Side-chain swaps in a nanobody against glutaredoxin

The target is glutaredoxin from Eubacteriales.

Target sequence: MEIILFEYPGCPYCRQAERIIKQLKEEHPEYQNIEITVIDEVEHPEIADQYQYYYTPCFFKDRTKLYEADPSWSEGEVKEKLNRMFQELAK

Starting nanobody sequence: QVQLVESGGGLVQTGGSLRLSCAASGRTFDIQSMGWFRQAPGKEREFVSSILLSSGITFYANSVKGRFTISRDNAKNTVYLQMNSLKAEDTAVYYCAASWGFLSPKHAKGPGPYWGQGTQVTVSS

Co-folded model of the target and the binder:
């Protein structure tokens, strides 16, 4: 299973998501096998331009957007949304 | 909310220079990048340049590379656009933009960035 994550270096919301994903994988052994391919949107605009999104972190499975960051979300809301994403992926 | 105030526009001859400024105020702690877009009459708004505020990494549209330089003063929440070797095709309203993410050409359309009111740059021959 391969999931694409778009980010850029120094992105605070990307660092937040990374911390939360580490927590979720520790709490849920069934998430451990979910591989995420990270693409730097700054270094690879030719790849990023093929996908419909505006903000990072943004997760896709194939061409289907699973998650796109929103600065209005609390850390708890981010964790809940990422957990739902991983639950679906683990099925 | 974030407010953006541009300054430095005006009338200049071909080959001349101008320096635009954009000062951000309000809730600026979330802003990760600032930049410039421009819109000429009858044309779509287009990307000019942006800068990631924390790293200082800069980006330019091909049409302005080598002529325009973006810079920042993080203490003042301000970015500058030094525009040299100006051409008639640079005539446009220049808009400052600020974003909680990376600013790229795709952000000329749709929701996302905070926008300034614009400053007119007119290049005459």
């Amino acid at each position: 299973m391969e999931i694409i994550l778009f980010e850029y270096p120094g992105c605070p919301y990307c660092r937040q998501a990374e911390r939360i994903i580490k927590q979720l994988k520790e709490e849920h052994p069934e998430y451990q096998n979910i591989e995420i391919t990270v693409i730097d949107e700054v270094e690879h605009p030719e790849i990023a331009d093929q996908y419909q999104y505006y903000y990072t972190p943004c997760f896709f499975k194939d061409r289907t957007k699973l998650y796109e960051a929103d600065p209005s979300w609390s850390e708890g809301e981010v964790k809940e949304k990422l957990n739902r994403m991983f639950q679906e992926l683990a099925k | 909310q974030v407010q953006l105030v541009e300054s430095g526009g005006g009338l200049v001859q071909t080959g001349g220079s101008l320096r635009l400024s954009c000062a951000a105020s309000g809730r600026t702690f979330d802003i990760q990048s600032m930049g410039w877009f421009r819109q000429a009459p009858g044309k779509e708004r287009e990307f000019v340049s942006s800068i990631l505020l924390s790293s200082g990494i800069t980006f330019y549209a091909n049409s302005v590379k080598g002529r325009f330089t973006i810079s920042r003063d993080n203490a003042k929440n301000t970015v500058y656009l030094q525009m040299n070797s100006l051409k008639a095709e640079d005539t446009a309203v220049y808009y400052c933009a600020a974003s909680w993410g990376f600013l790229s050409p795709k952000h000329a359309k749709g929701p996302g960035p905070y926008w300034g009111q614009g400053t007119q740059v007119t290049v005459s021959s």

All structures and effects on binding described here are computed, not measured.

The first mutant of the nanobody, p.Asp30His/p.Gly112Asn, is predicted to be deleterious. In CDR1, His30 hydrogen-bonds to target Tyr13, which Asp30 only grazes, while residue 112 in CDR3 stays at the fringe of target Tyr55. Binder Lys106 gains a hydrogen bond to the backbone of target Ala48, and binder Pro113 packs against target Tyr55 while binder His107 stops doing so. Neither swap can be blamed alone, and the starting design stays.

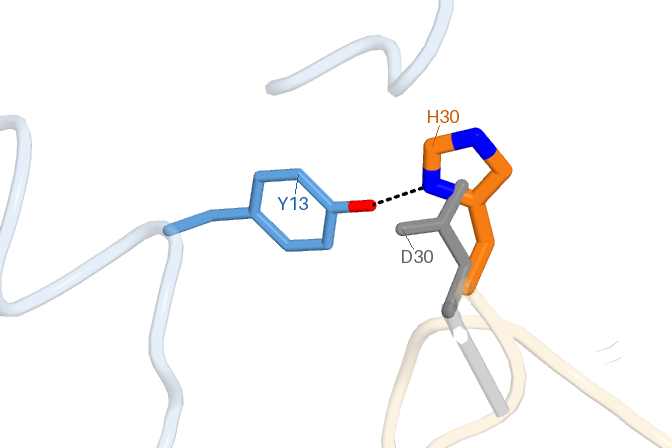
Binder swap p.Asp30His beside target Tyr13, with the old side chain gray, the new one orange and the target blue. The close-ups each come from a single predicted structure, whose polar contacts are dashed; the discussion ignores those that don't recur across predictions.

The mutant p.Phe102Asp is strongly disfavored by the calculation. In CDR3, Phe102 lies against target Tyr8, Glu41 and Val42, whereas with aspartate the nanobody cannot be placed reliably. Losing the ring and bringing a negative charge near Glu41 probably both hurt.

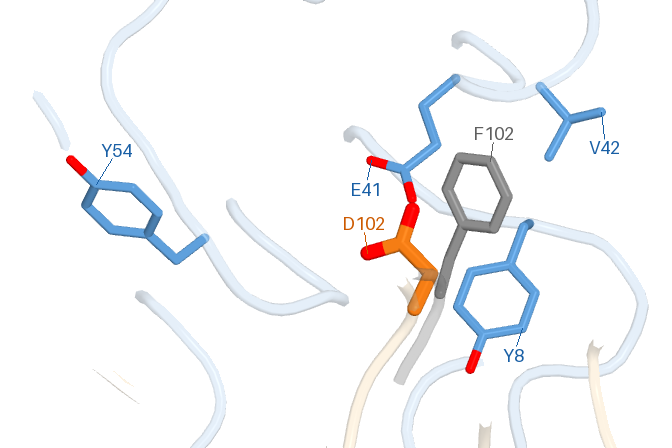
Binder swap p.Phe102Asp with target Tyr8, Glu41, Val42 and Tyr54.

On its own, p.Gly112Ala is expected to reduce affinity. Alanine, like glycine, hardly meets target Tyr55, but binder His107 loses its packing against that tyrosine. Glycine may allow a loop shape that even a methyl group disturbs.

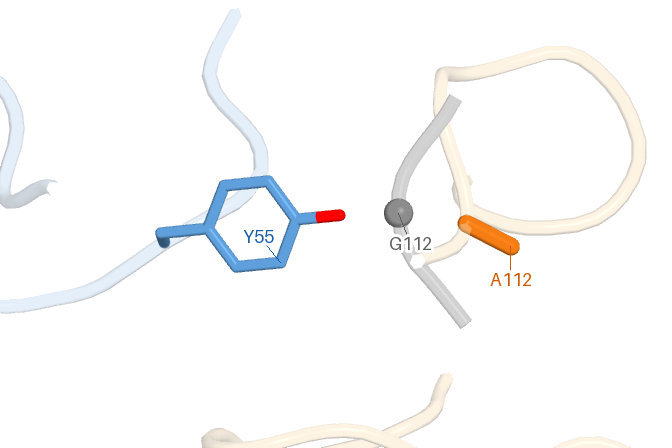
Binder swap p.Gly112Ala with target Tyr55.

The pair p.Phe102Tyr/p.Gly112Thr is disfavored by the calculation. Binder Tyr102 keeps the contacts with target Tyr8, Glu41 and Val42, and residue 112 still just brushes target Tyr55. The contacts do not explain the result, though losing Gly112 is a plausible cause given the preceding mutant.

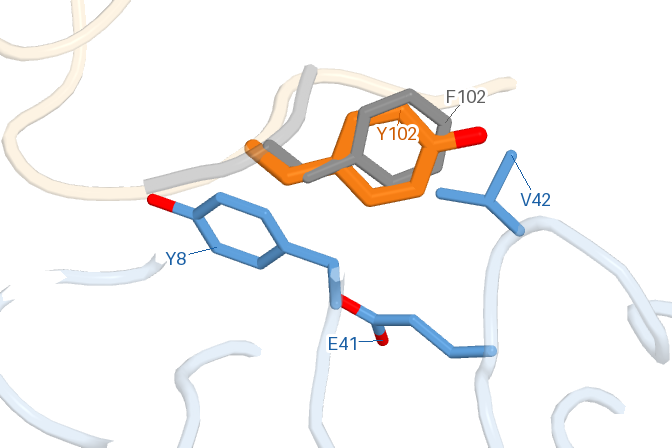
Binder swap p.Phe102Tyr with target Tyr8, Glu41 and Val42.

With p.Gln32Phe/p.Trp100Ile, affinity is expected to fall sharply. Gln32 in CDR1 rests on target Pro12, and Trp100 in CDR3 spreads across target Tyr13, Tyr55, Ala69, Asp70 and Pro71. The mutant yields no trustworthy complex. Isoleucine probably cannot cover the surface that the broad indole does, although the swap at 32 may also contribute.

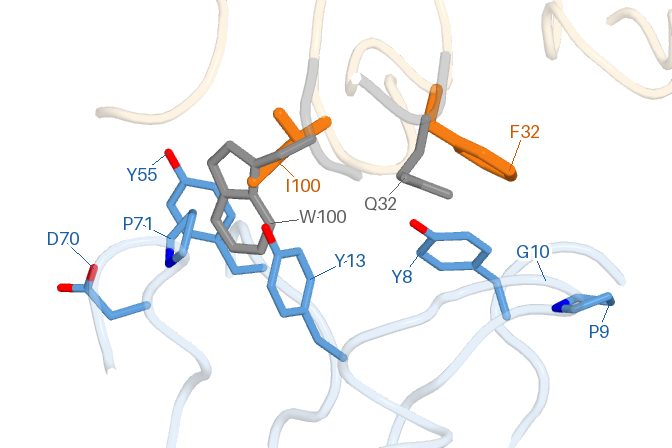
Binder swaps p.Gln32Phe/p.Trp100Ile with target residues including Tyr13, Tyr55, Asp70 and Pro71.

Next, p.Leu52Ile/p.Ser99Gly is predicted to be deleterious. Leu52 in CDR2 leans on target Tyr8 and Ser99 in CDR3 skims target Tyr55, but neither replacement holds a consistent contact. Isoleucine's earlier branch point may spoil the fit, or glycine may loosen the loop.

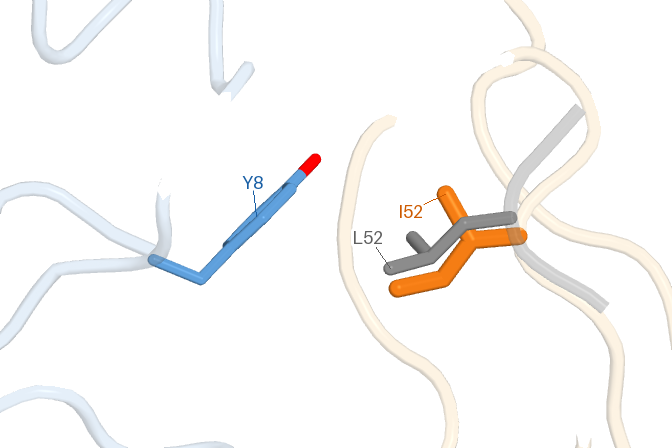
Binder swap p.Leu52Ile with target Tyr8.

The swap p.Phe102Ala is expected to reduce affinity. Alanine still meets target Tyr8 but no longer reaches Glu41 or Val42, which suggests that the ring is valuable for spanning this patch.

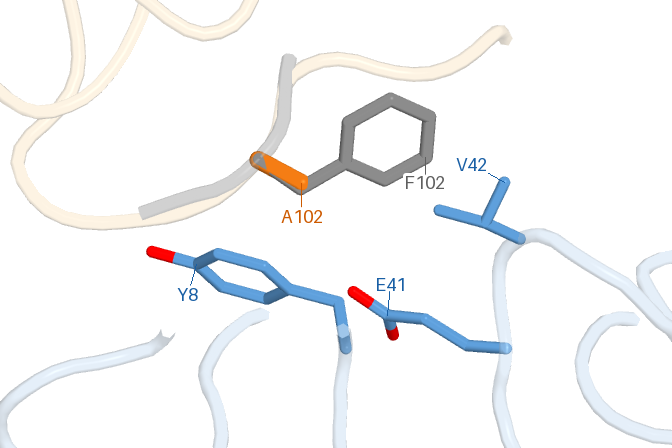
Binder swap p.Phe102Ala with target Tyr8, Glu41 and Val42.

The mutant p.Asp30Asn/p.Phe59Lys is predicted to be beneficial and becomes the best design so far. In CDR2, the packing of Phe59 against target Val42 gives way to a salt bridge from Lys59 to target Glu41. Binder Asn30, like the aspartate, only grazes target Tyr13. Binder Lys106 gains hydrogen bonds to the backbone of target Ala48 and Tyr51, while binder Phe102 slips off Glu41. Charge pairing is an appealing explanation, but the swaps are not tested separately, and both carry forward.

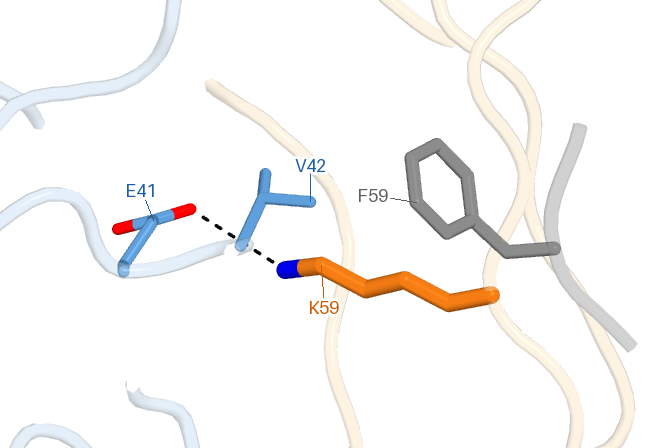
Binder swap p.Phe59Lys with target Glu41 and Val42.

On this background, p.Leu52Trp is strongly disfavored by the calculation. Leucine fits against target Tyr8, but tryptophan leaves the binding arrangement unresolved. The indole may be too large for the space.

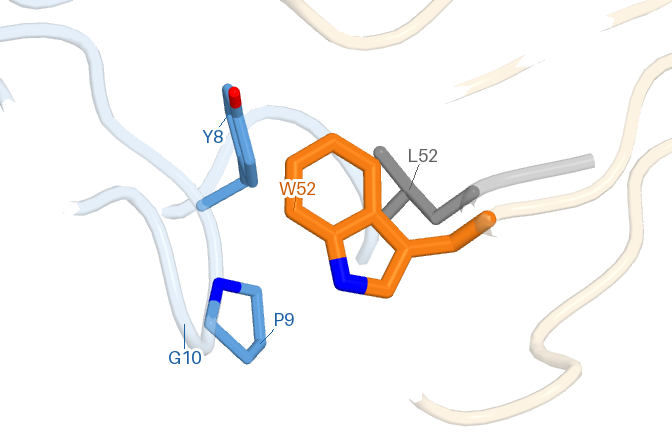
Binder swap p.Leu52Trp with target Tyr8, Pro9 and Gly10.

Made alone, p.Phe102Tyr is favored by the calculation and joins the best design so far. Tyrosine keeps the packing against target Tyr8 and Val42 and restores it against Glu41, so a ring with a polar hydroxyl may suit this partly charged patch. The gain comes even though binder Lys59 loses its salt bridge and binder Lys106 its bonds to target Ala48 and Tyr51. This points to p.Gly112Thr as the liability in the earlier pairing, although the background also differs.

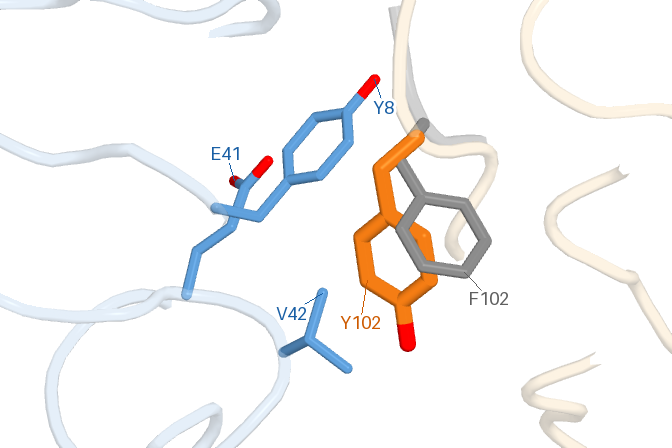
Binder swap p.Phe102Tyr with target Tyr8, Glu41 and Val42.

The mutant p.Tyr102Met is expected to reduce affinity greatly. Methionine retains target Tyr8 but lets go of Glu41 and Val42. A flexible hydrophobic chain appears to be a poor substitute for a flat ring here.

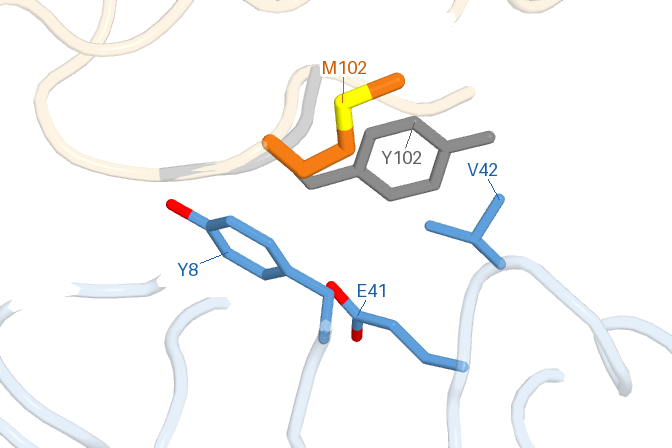
Binder swap p.Tyr102Met with target Tyr8, Glu41 and Val42.

Together, p.Leu52Ala/p.Pro111Thr are predicted to be highly deleterious. Beforehand, binder Leu52 contacts target Tyr8, while Pro111 in CDR3 sits against target Tyr54 and hydrogen-bonds through its backbone to target Tyr55. Afterwards, no dependable placement emerges. Alanine may be too short, and threonine lacks the ring that restrains proline's backbone, but their effects cannot be separated.

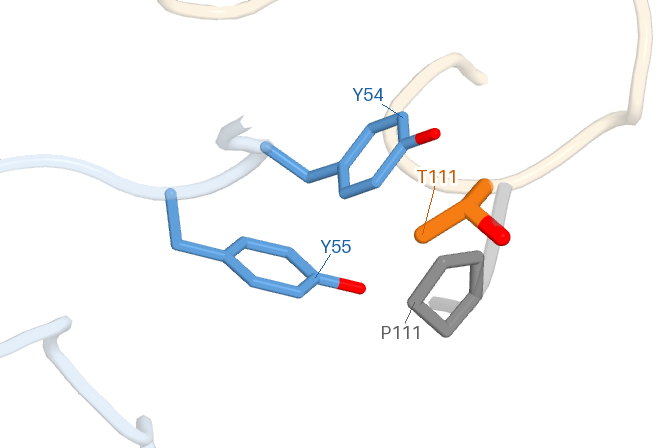
Binder swap p.Pro111Thr with target Tyr54 and Tyr55.

The swap p.Ser99Asn is predicted to be neutral. Asparagine packs against and hydrogen-bonds to target Tyr55, which serine scarcely reaches. The cost of stripping water from the amide may cancel the benefit, and the binder keeps Ser99.

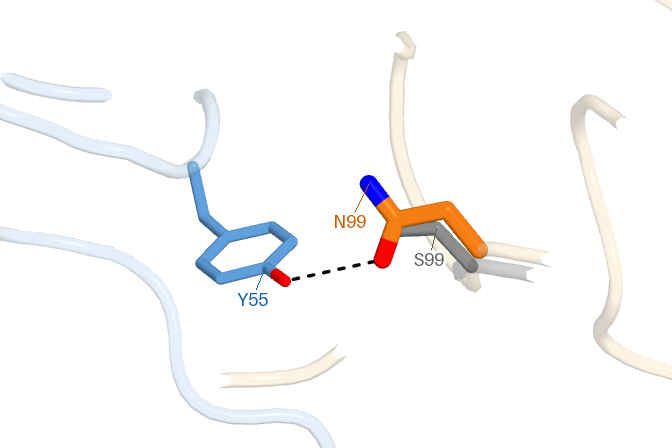
Binder swap p.Ser99Asn with target Tyr55.

For p.Leu52Tyr/p.Tyr102Val, a large loss of affinity is expected. Both positions leave target Tyr8, with Tyr52 meeting target Val42 and Val102 holding only target Glu41. Binder Gln32 shifts from target Pro12 to Tyr8, and binder His107 loses its hydrogen bond to the backbone of target Tyr54 and its packing against Tyr55. Binder Lys106 regains its bonds to the backbone of target Ala48 and Tyr51, apparently too little to offset the rearrangement.

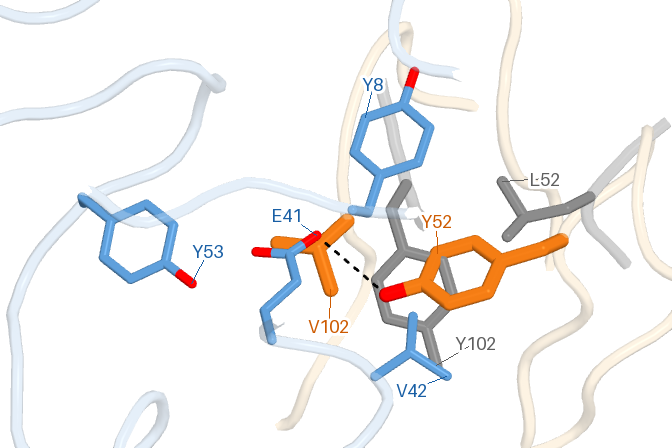
Binder swaps p.Leu52Tyr/p.Tyr102Val with target Tyr8, Glu41, Val42 and Tyr53.

The mutant p.Tyr102Trp is heavily disfavored by the calculation. Tryptophan contacts target Glu41 and Val42 but misses Tyr8. Being aromatic seems insufficient unless the ring also has a suitable size and shape.

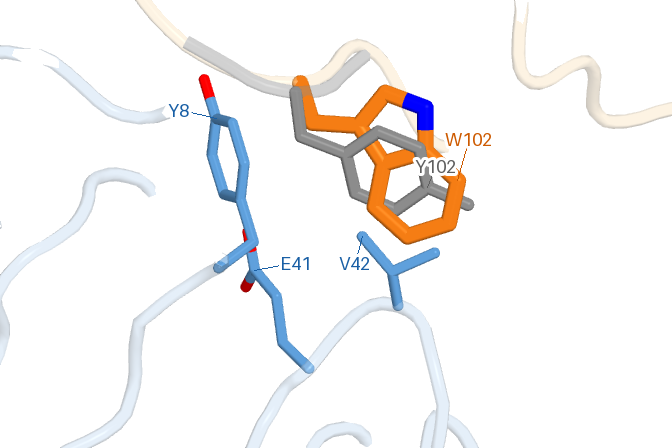
Binder swap p.Tyr102Trp with target Tyr8, Glu41 and Val42.

At the same position, p.Tyr102Arg is predicted to be severely deleterious. Arginine lies along target Glu41 and forms a salt bridge with it, but gives up target Tyr8 and Val42. The charge pair probably cannot repay the lost packing.

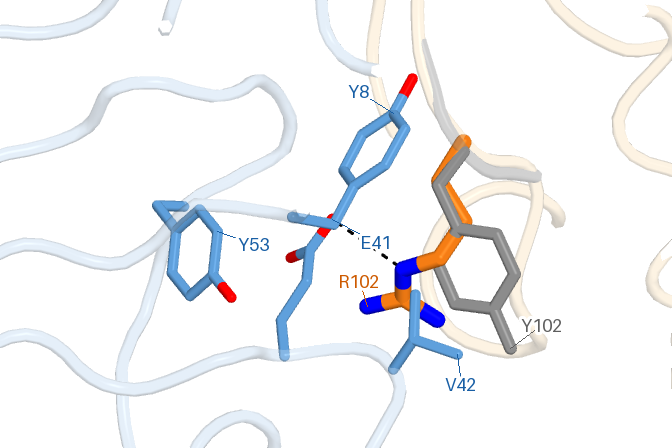
Binder swap p.Tyr102Arg with target Tyr8, Glu41, Val42 and Tyr53.

The pair p.Lys106Asn/p.Gly112Ile is expected to reduce affinity sharply. In CDR3, Lys106 hydrogen-bonds to the backbone of target Tyr53 and rests against Tyr54, whereas the shorter asparagine merely skims target Asp49, Tyr51 and Tyr54. Binder residue 112 remains marginal to target Tyr55, and binder His107 loses its packing there, as it does with p.Gly112Ala. Both lost reach and an altered loop may contribute.

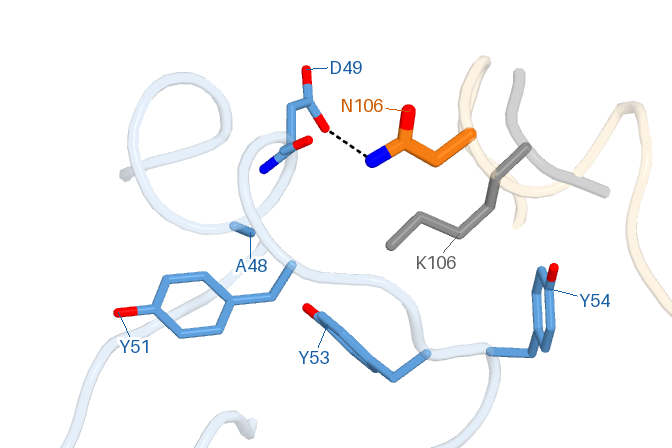
Binder swap p.Lys106Asn with target Ala48, Asp49, Tyr51, Tyr53 and Tyr54.

The adjacent swaps p.Gly101Tyr/p.Tyr102Asn are strongly disfavored by the calculation. Binder Tyr101 packs against target Tyr55, where glycine only brushes Tyr8 and Tyr55. Binder Asn102 keeps target Tyr8 and hydrogen-bonds to Glu41, but loses the packing against Glu41 and Val42. Binder Trp100 also leaves target Asp70, and binder His107 leaves Tyr55. A ring at 101 seems unable to stand in for one at 102 and may crowd its neighbors.

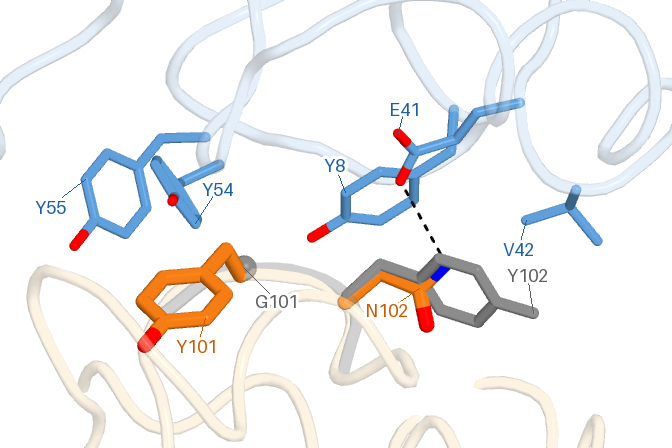
Binder swaps p.Gly101Tyr/p.Tyr102Asn with target Tyr8, Glu41, Val42, Tyr54 and Tyr55.

The mutant p.Gln32Trp is predicted to be highly deleterious. Tryptophan rests on target Pro12 as glutamine does, and binder Asn30 gains a hydrogen bond to target Tyr13, so the contacts do not account for the loss.

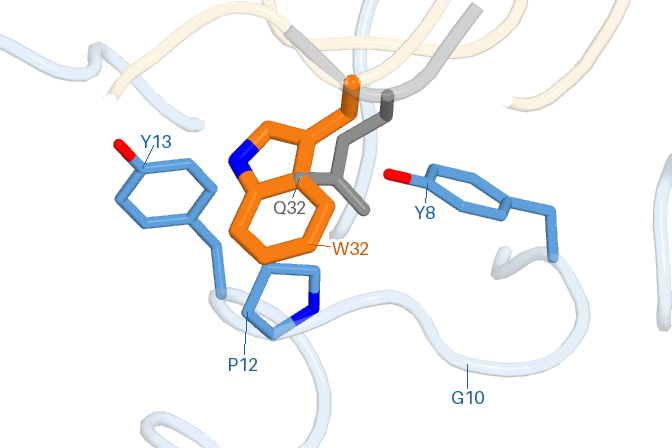
Binder swap p.Gln32Trp with target Tyr8, Gly10, Pro12 and Tyr13.

The best design overall carries p.Asp30Asn/p.Phe59Lys/p.Phe102Tyr. The calculation strongly favors it over the start, and its interface is modelled with confidence.

Final nanobody sequence: QVQLVESGGGLVQTGGSLRLSCAASGRTFNIQSMGWFRQAPGKEREFVSSILLSSGITKYANSVKGRFTISRDNAKNTVYLQMNSLKAEDTAVYYCAASWGYLSPKHAKGPGPYWGQGTQVTVSS

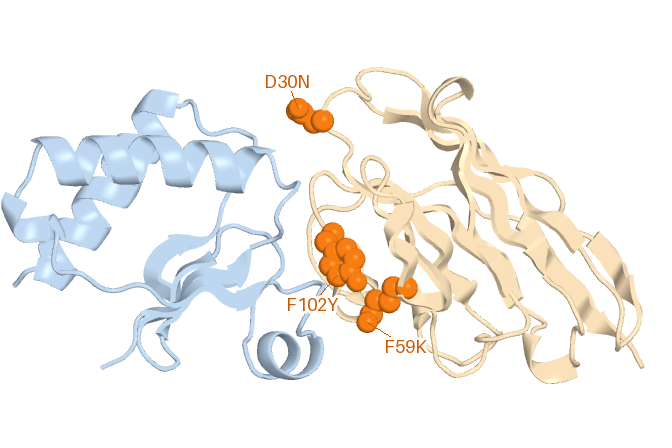
The final complex, with the target pale blue, the binder pale orange and the side chains that differ from the start as orange spheres.

Against this glutaredoxin, the predictions favor a binder that covers a tyrosine-rich surface mainly with CDR3. The clearest preference is at binder position 102, for a single aromatic ring spanning target Tyr8, Glu41 and Val42, with tyrosine ahead of phenylalanine. Binder Trp100 supplies a broad face for target Tyr13, Tyr55 and Ala69 to Pro71. Binder Lys106 and His107 hydrogen-bond to the target backbone at Tyr53 and Tyr54, respectively, and binder Pro111 engages target Tyr54 and Tyr55. These are worth keeping, although Trp100, Lys106 and Pro111 are changed only in paired swaps, and His107 not at all.

Around this core, the predictions favor binder Leu52 against target Tyr8, glutamine over a bulky aromatic at 32 beside target Pro12, and glycine at binder position 112. Binder Ile57 adds packing against target Val42. Binder Asn30 and Lys59 are favored as a pair, though the lysine's salt bridge does not persist in the final model. The calculations argue against resizing Leu52, giving position 112 a side chain, or trading well-fitted aromatic packing at 102 for a hydrogen bond or salt bridge.